The target was a putative quinol monooxygenase from Azonexus sp., possibly a single domain of the protein. The binding site comprised a helical stretch and the loop and strand that follow it.

Target sequence: MFVLMVELEAVPELAGELEQLLHELVEIAAHEPGVHFYAVQRDREHAARFMLCEFYADQLAWQAHLVNAPVHARLKHFERLLAVPPRVVQCDALAATPWRV

Starting nanobody (VHH) sequence: QVQLQESGGGLVQAGGSLRLSCAASGSWRSILFFDWDRQAPGKQRELVATITKSGVTKYADSVKGRFTISRDNAKNTVYLQMNSLKPEDTAVYYCNAYAGGFTRTNLDYWGQGTQVTVSS

Folding the sequences together gives this model.
């Protein structure tokens, strides 16, 4: 399983637009077979900073997500919306609890 | 860092062909996909074609069957072969490379564009 841990910081005036775009990415990812989990969180101490946890079956599933047309179109907005370059850490999954619903 | 330089634009008559090149320098192997986008005067920039690191291609409907995106890893170059050109294809064509923003790097990189003009 291929995992991304992502920190995004919006231009403060554009934080609402970034949040909306991230909600749309979650909705798209929910229908992508190679995406096992895709979550967006807001930093409780920094309203314009968001944290993402992205779990893919493998790196090919991640590439498929990036070039999926509705995702691909939205990726081109990030440079305008971000105040600083993102922090992205690629991870291998080691262990997790079962999800409780 | 990745730097992109487009070339191969110019003036061509309708029905003609052009081949655009996008030469990449720097961290070519870190690039996940390349796009060709275009922007006509007074219009928004639109996606024309995509090629992934693994060689998967995608095209806008308006260019399917006429345009072909390809890559040459030995030359660090992406191409757009444009056949059966129409006046509607007149635009500035931009190369875009998406790296995903690893380790506080840019999400993507853009070239400066090359003009394509198709006369009727």
């Amino acid at each position: 399983m291929f995992v991304l841990m992502v920190e995004l910081e919006a231009v403060p005036e554009l934080a609402g637009e970034l949040e909306q775009l991230l909600h749309e990415l979650v909705e798209i990812a929910a229908h992508e077979p190679g995406v096992h989990f895709y979550a967006v969180q807001r930093d409780r101490e920094h309203a314009a900073r968001f944290m993402l946890c992205e779990f893919y079956a493998d790196q090919l599933a991640w590439q498929a997500h990036l070039v999926n047309a509705p995702v691909h179109a939205r990726l081109k907005h990030f440079e305008r919306l971000l105040a600083v370059p993102p922090r992205v850490v690629q991870c291998d999954a080691l262990a997790a609890t079962p999800w409780r619903v | 860092q990745v730097q992109l330089q487009e070339s191969g634009g110019g003036l061509v008559q309708a029905g003609g062909s052009l081949r655009l090149s996008c030469a990449a320098s720097g961290s070519w192997r870190s690039i996940l996909f390349f796009d060709w986008d275009r922007q006509a005067p007074g219009k928004q920039r639109e996606l024309v074609a995509t090629i992934t690191k693994s060689g998967v291609t995608k095209y806008a409907d308006s260019v399917k069957g006429r345009f072909t995106i390809s890559r040459d890893n030995a030359k660090n170059t992406v191409y757009l072969q444009m056949n059966s050109l129409k006046p509607e294809d007149t635009a500035v064509y931009y190369c875009n490379a998406y790296a995903g923003g690893f380790t506080r790097t840019n999400l993507d990189y853009w070239g400066q564009g090359t003009q394509v003009t198709v006369s009727s």

Residues were numbered sequentially along each chain, without an antibody scheme. The site's helical part ran from Q59 to E79, and its largely nonpolar loop and strand from L82 to V88. Initially, binder F33 lay against target L66, H72 and L75, while binder D35 hydrogen-bonded to target H72 and formed a salt bridge with K76. All structures and outcomes came from computational prediction, and none was measured. Each variant was built on and compared with the template, the best design up to that point.

## Variant 1: positions 54 and 100

With S54->L in CDR2 and G100->L in CDR3, predicted affinity rose sharply. The original residues had only grazed target Q63 and V88, respectively. Binder L54 packed against target Q59, L60 and Q63, adding a backbone hydrogen bond to Q63, while binder L100 rested on target P86 and V88. Both leucines probably buried exposed nonpolar surface, although the pose also shifted and their contributions could not be separated. This variant became the template.

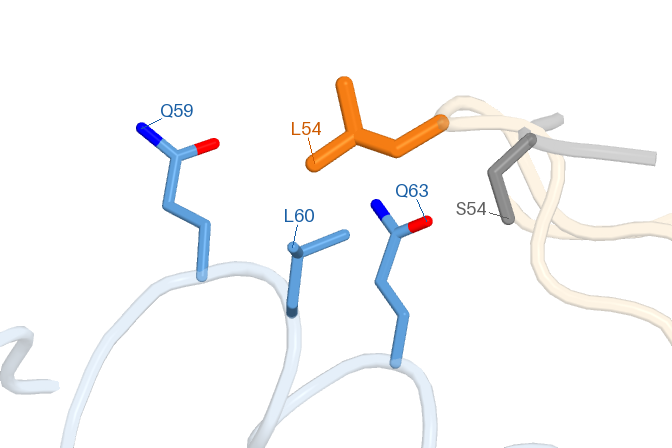
S54->L beside target Q59, L60 and Q63, with the old side chain gray, the new one orange and target residues blue. In every panel, a dashed line is a polar contact in that particular model; some don't hold up in repeat predictions, and the text doesn't count them.

## Variant 2: positions 33 and 101

F33->V in CDR1 and G101->R in CDR3 made predicted binding much weaker. The phenylalanine had lain against target H72 and K76, whereas valine reached only L66. Arginine, like glycine, merely brushed target P85 and P86. Losing the aromatic ring was a plausible cause, though arginine may have contributed. Neither substitution was kept.

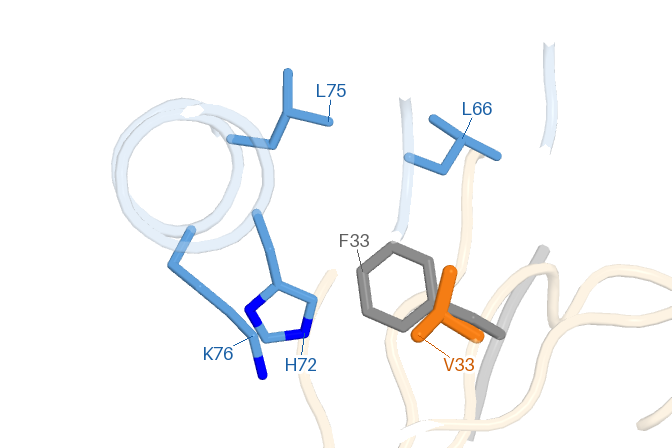
F33->V with target L66, H72, L75 and K76.

## Variant 3: positions 54 and 101

L54->M with G101->W was predicted to be harmless, and the template stood. Methionine, another flexible nonpolar residue, preserved the packing on target Q59, L60 and Q63, though not the backbone hydrogen bond. Tryptophan hardly touched the target despite its size.

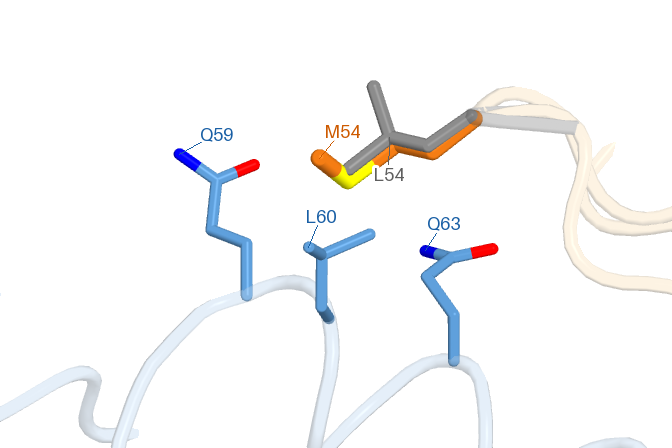
L54->M with target Q59, L60 and Q63.

## Variant 4: positions 33 and 53

Combining F33->H with K53->Y in CDR2 caused a large decrease in predicted affinity. No reliable pose emerged, so the new contacts could not be read. Binder K53 had only skimmed target Q63, whereas F33 had packed on H72 and K76, suggesting, without isolating it, that the more polar histidine was a poor replacement. The pair was discarded.

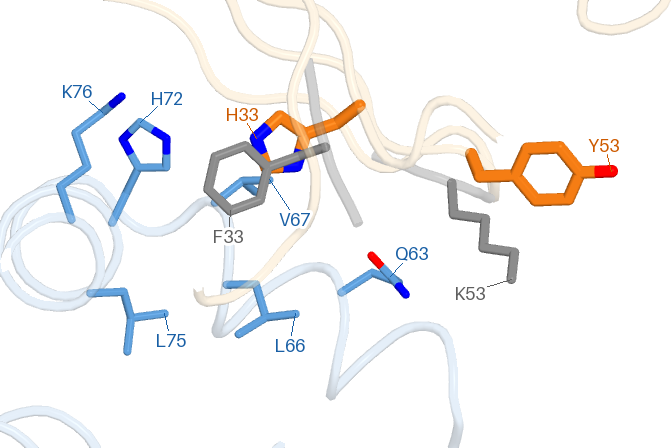
F33->H and K53->Y with target Q63, L66, V67, H72, L75 and K76.

## Variant 5: positions 56 and 101

The variant carrying V56->A in CDR2 and G101->K was predicted to bind far worse and was dropped. Valine had bridged target Q63 and V67, but alanine retained only Q63, and both binder leucines at 54 and 100 lost some packing. Lysine remained marginal. The smaller side chain may have loosened CDR2, although this was also the second large loss involving a positive charge at 101.

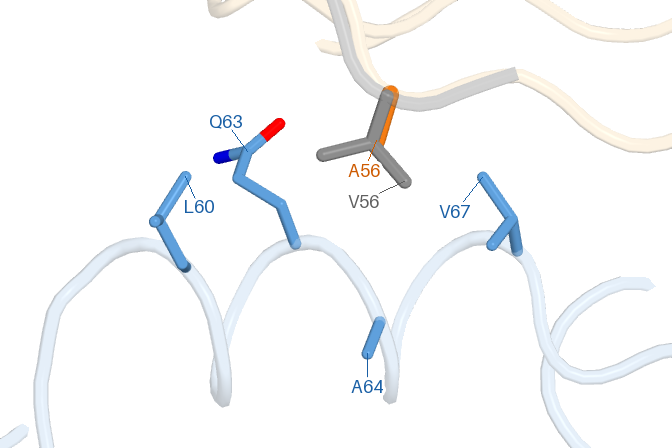
V56->A with target L60, Q63, A64 and V67.

## Variant 6: position 58

K58->N in CDR2 left predicted affinity essentially unchanged and was not adopted. Asparagine kept lysine's contact with target V67 and added a hydrogen bond to its backbone. The positive charge thus appeared dispensable.

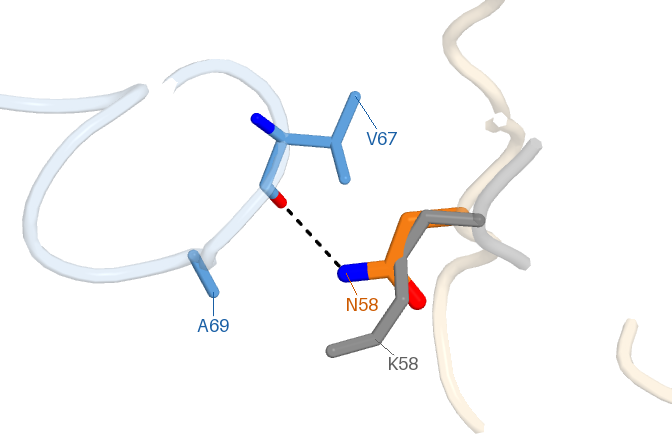
K58->N with target V67 and A69.

## Variant 7: positions 52 and 100

Predicted affinity fell steeply with T52->Y in CDR2 and L100->T, so the template remained. Binder T52 had hydrogen-bonded to target Q63, and binder L100 had covered target P86 and V88. The variant could not be placed with confidence. Crowding by tyrosine or lost nonpolar contact at 100 could each have been responsible.

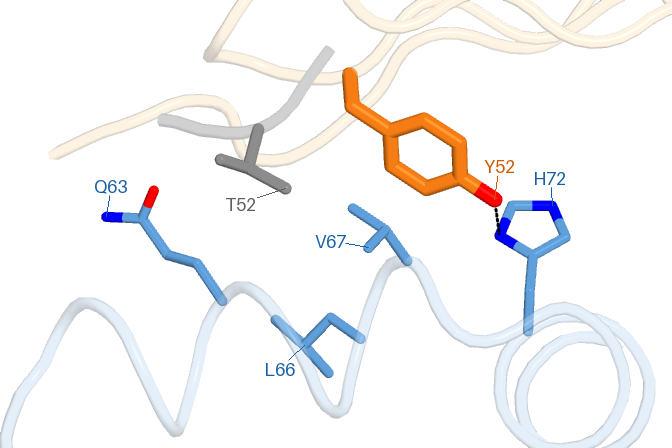
T52->Y with target Q63, L66, V67 and H72.

## Variant 8: positions 58 and 107

K58->R and the CDR3 substitution L107->I made no appreciable difference to predicted binding. Arginine extended from target V67 to A69. Isoleucine reproduced leucine's packing on target F78, E79 and P86 and its backbone hydrogen bond to E79, as befitted a conservative exchange. The template was retained.

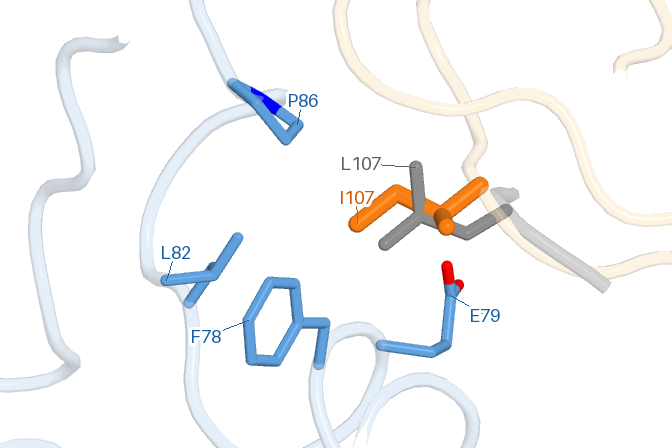
L107->I with target F78, E79, L82 and P86.

## Variant 9: positions 53 and 102

K53->Q with F102->A in CDR3 was predicted to be helpful, and the pair entered the template. Glutamine only grazed target W62 and Q63, and alanine lost phenylalanine's faint contact with target V88. These contacts did not explain the gain, though shedding a charge or a poorly buried ring may have helped.

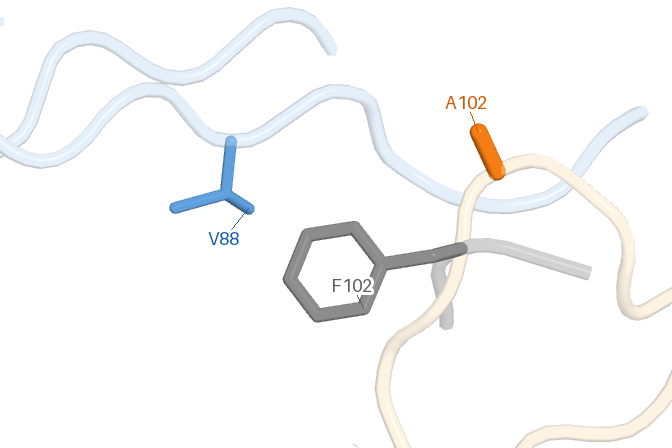
F102->A with target V88.

## Variant 10: position 101

G101->S alone increased predicted affinity and was carried forward. Serine scarcely touched target P85 and P86, but binder F33 gained packing on target L66 and L75, and binder T105 on target V84. The benefit was probably indirect, perhaps from restricting a flexible CDR3.

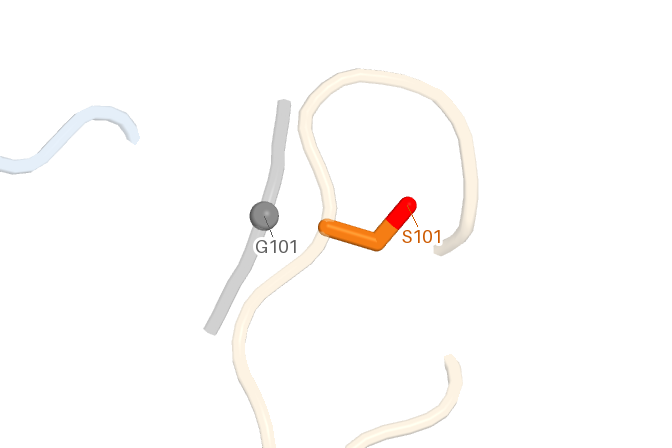
G101->S, with no target residue near enough to be drawn.

## Variant 11: position 56

Predicted affinity held steady after V56->T, which was not adopted. Threonine, branched like valine and similar in size, still packed on target Q63 and V67. Shape seemed to matter more here than a wholly nonpolar surface.

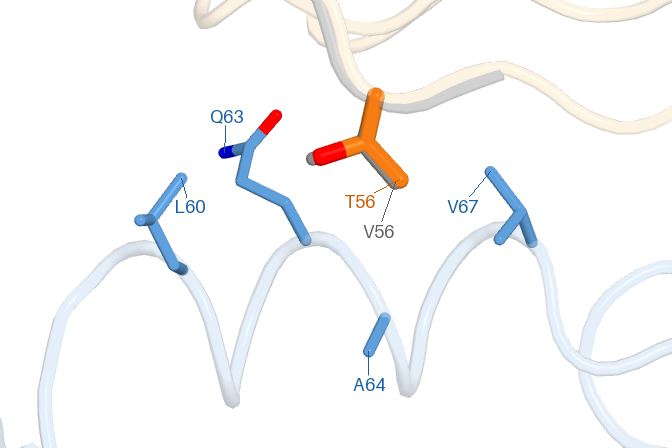
V56->T with target L60, Q63, A64 and V67.

## Variant 12: position 105

T105->N in CDR3 weakened predicted binding and was set aside. Threonine had rested on target V84 and P85, whereas asparagine barely reached E79 and P85. Neighboring binder N106 also lost its hydrogen bond to target E79. Threonine's compact, methyl-bearing side chain probably suited this nonpolar loop better than an amide.

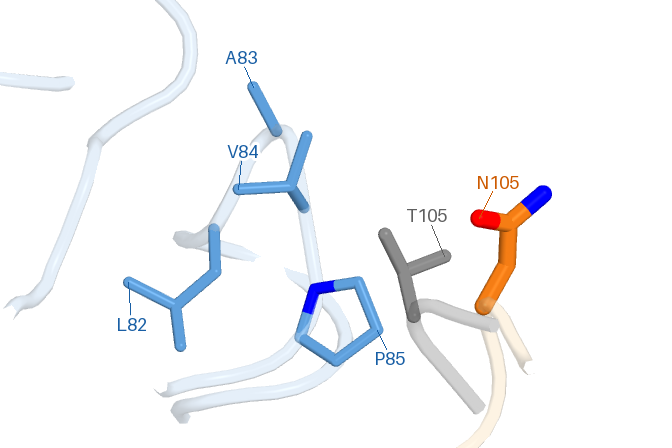
T105->N with target L82, A83, V84 and P85.

## Variant 13: positions 56 and 98

V56->A together with Y98->R in CDR3 was predicted to be very harmful. Alanine this time retained both target Q63 and V67. Arginine kept tyrosine's hydrogen bond to the target L75 backbone but lost its packing on L75 and K76, and binder F33 lost much of its own. The ring at 98 may have supported this cluster, while arginine brought like charge toward target K76. Alanine could not be excluded as a cause, and neither substitution was kept.

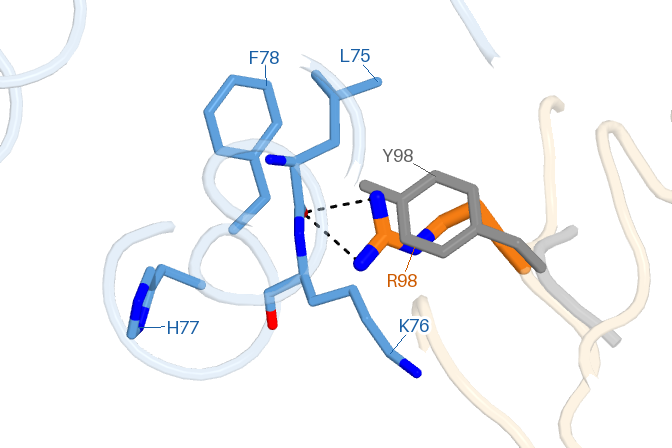
Y98->R with target L75, K76, H77 and F78.

## Variant 14: positions 104 and 105

With R104->W and T105->F in CDR3, predicted affinity decreased, leaving the template in place. Position 104 stayed peripheral to target P85. Phenylalanine made no stable contact where threonine had met target V84 and P85, and binder N106 again lost its hydrogen bond to target E79. Nonpolar character alone apparently could not replace threonine's fit.

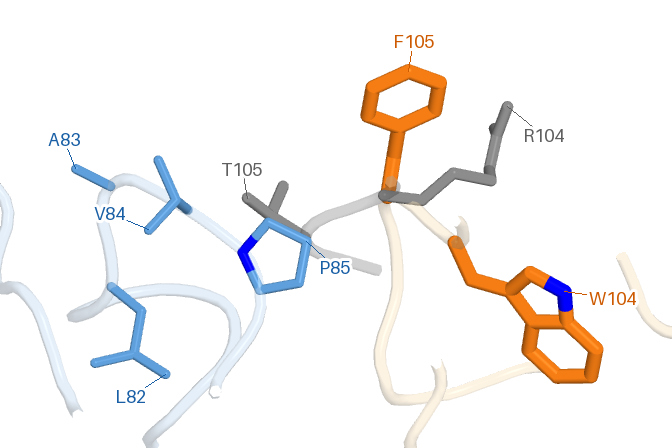
T105->F and R104->W with target L82, A83, V84 and P85.

## Variant 15: positions 58 and 107

K58->D with L107->F was predicted to bind much worse and was rejected. Aspartate largely withdrew from target V67. Phenylalanine added target P85 to leucine's partners but lost the backbone hydrogen bond to E79, while binder F33 lost contact with target L66, L75 and K76. Either the acid or the bulkier ring may have disturbed the interface.

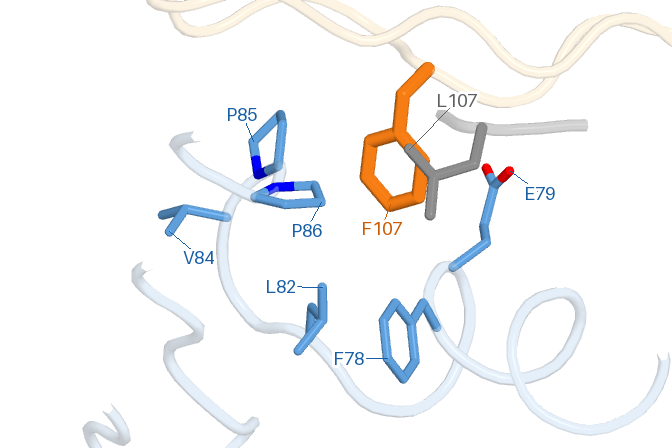
L107->F with target F78, E79, L82, V84, P85 and P86.

## Variant 16: positions 32 and 54

L32->I in CDR1 and L54->Y lowered predicted affinity greatly, and the template was unchanged. Isoleucine kept target W62 and added L66. Tyrosine hydrogen-bonded to target Q59 but gave up leucine's packing on L60 and backbone bond to Q63. Binder F33, Y98 and T105 also lost packing, for which new CDR3 backbone bonds to target R87 and V88 evidently did not compensate.

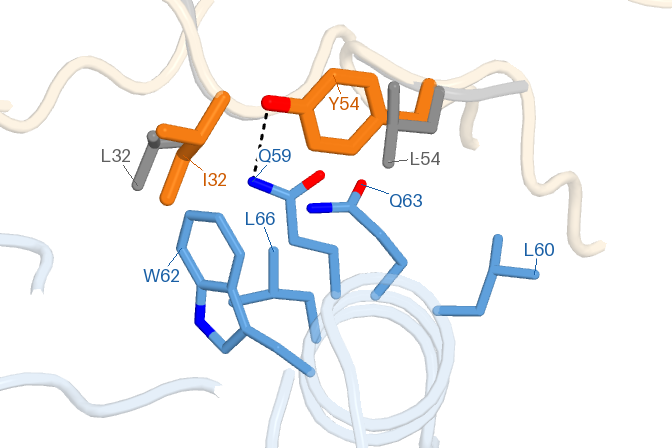
L54->Y and L32->I with target Q59, L60, W62, Q63 and L66.

## Variant 17: positions 54 and 104

Predicted binding was far weaker with L54->Y and R104->Y, and neither was retained. Y54 again gained a hydrogen bond to target Q59 at the expense of L60 packing and the Q63 backbone bond, while binder Y104, like arginine, only skimmed target P85. The recurrence suggested that a rigid ring fitted position 54 poorly, although it was never tested alone.

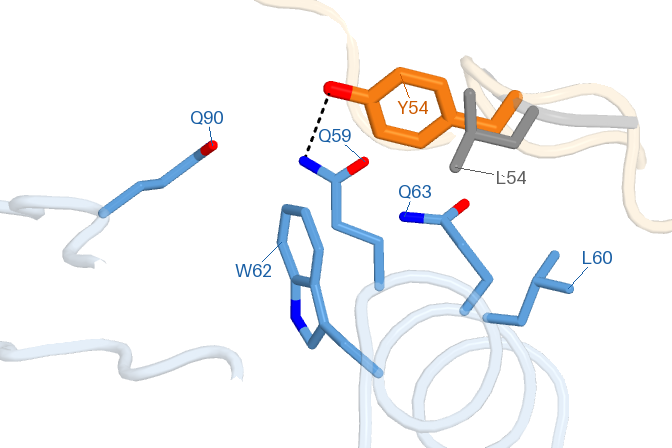
L54->Y with target Q59, L60, W62, Q63 and Q90.

## The final design and its interface

The best design was variant 10, carrying K53->Q, S54->L, G100->L, G101->S and F102->A. It was predicted to bind far better than the starting nanobody, with a confidently modelled interface.

Final sequence: QVQLQESGGGLVQAGGSLRLSCAASGSWRSILFFDWDRQAPGKQRELVATITQLGVTKYADSVKGRFTISRDNAKNTVYLQMNSLKPEDTAVYYCNAYALSATRTNLDYWGQGTQVTVSS

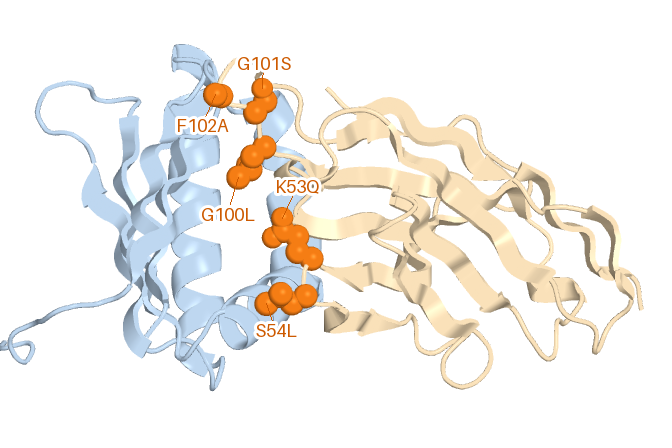
The final complex, with the target pale blue, the binder pale orange and side chains differing from the start as orange spheres.

The predictions favored aromatic binder residues F33 and Y98 against target L75 and K76, with F33 also covering L66 and H72. Binder D35, N96 and D108 supplied polar partners for target K76, although they were never varied. In CDR2, the preferred residues were leucine or methionine at 54 over target L60, threonine at 52 beside target Q63, and valine or threonine at 56 against target V67. In CDR3, the predictions favored leucine at 100 on target V88, serine at 101, threonine at 105 on target V84 and P85, and leucine or isoleucine at 107 against target F78 and P86.

They argued against replacing F33, Y98 or T105, against aromatic rings at 52, 54 or 107, and against alanine at 56, aspartate at 58 or positive charge at 101. Except for T105, these cautions rested on paired substitutions and remained tentative. Overall, the modelled site favored closely fitting nonpolar side chains, while extra bulk or an added hydrogen bond did not reliably help.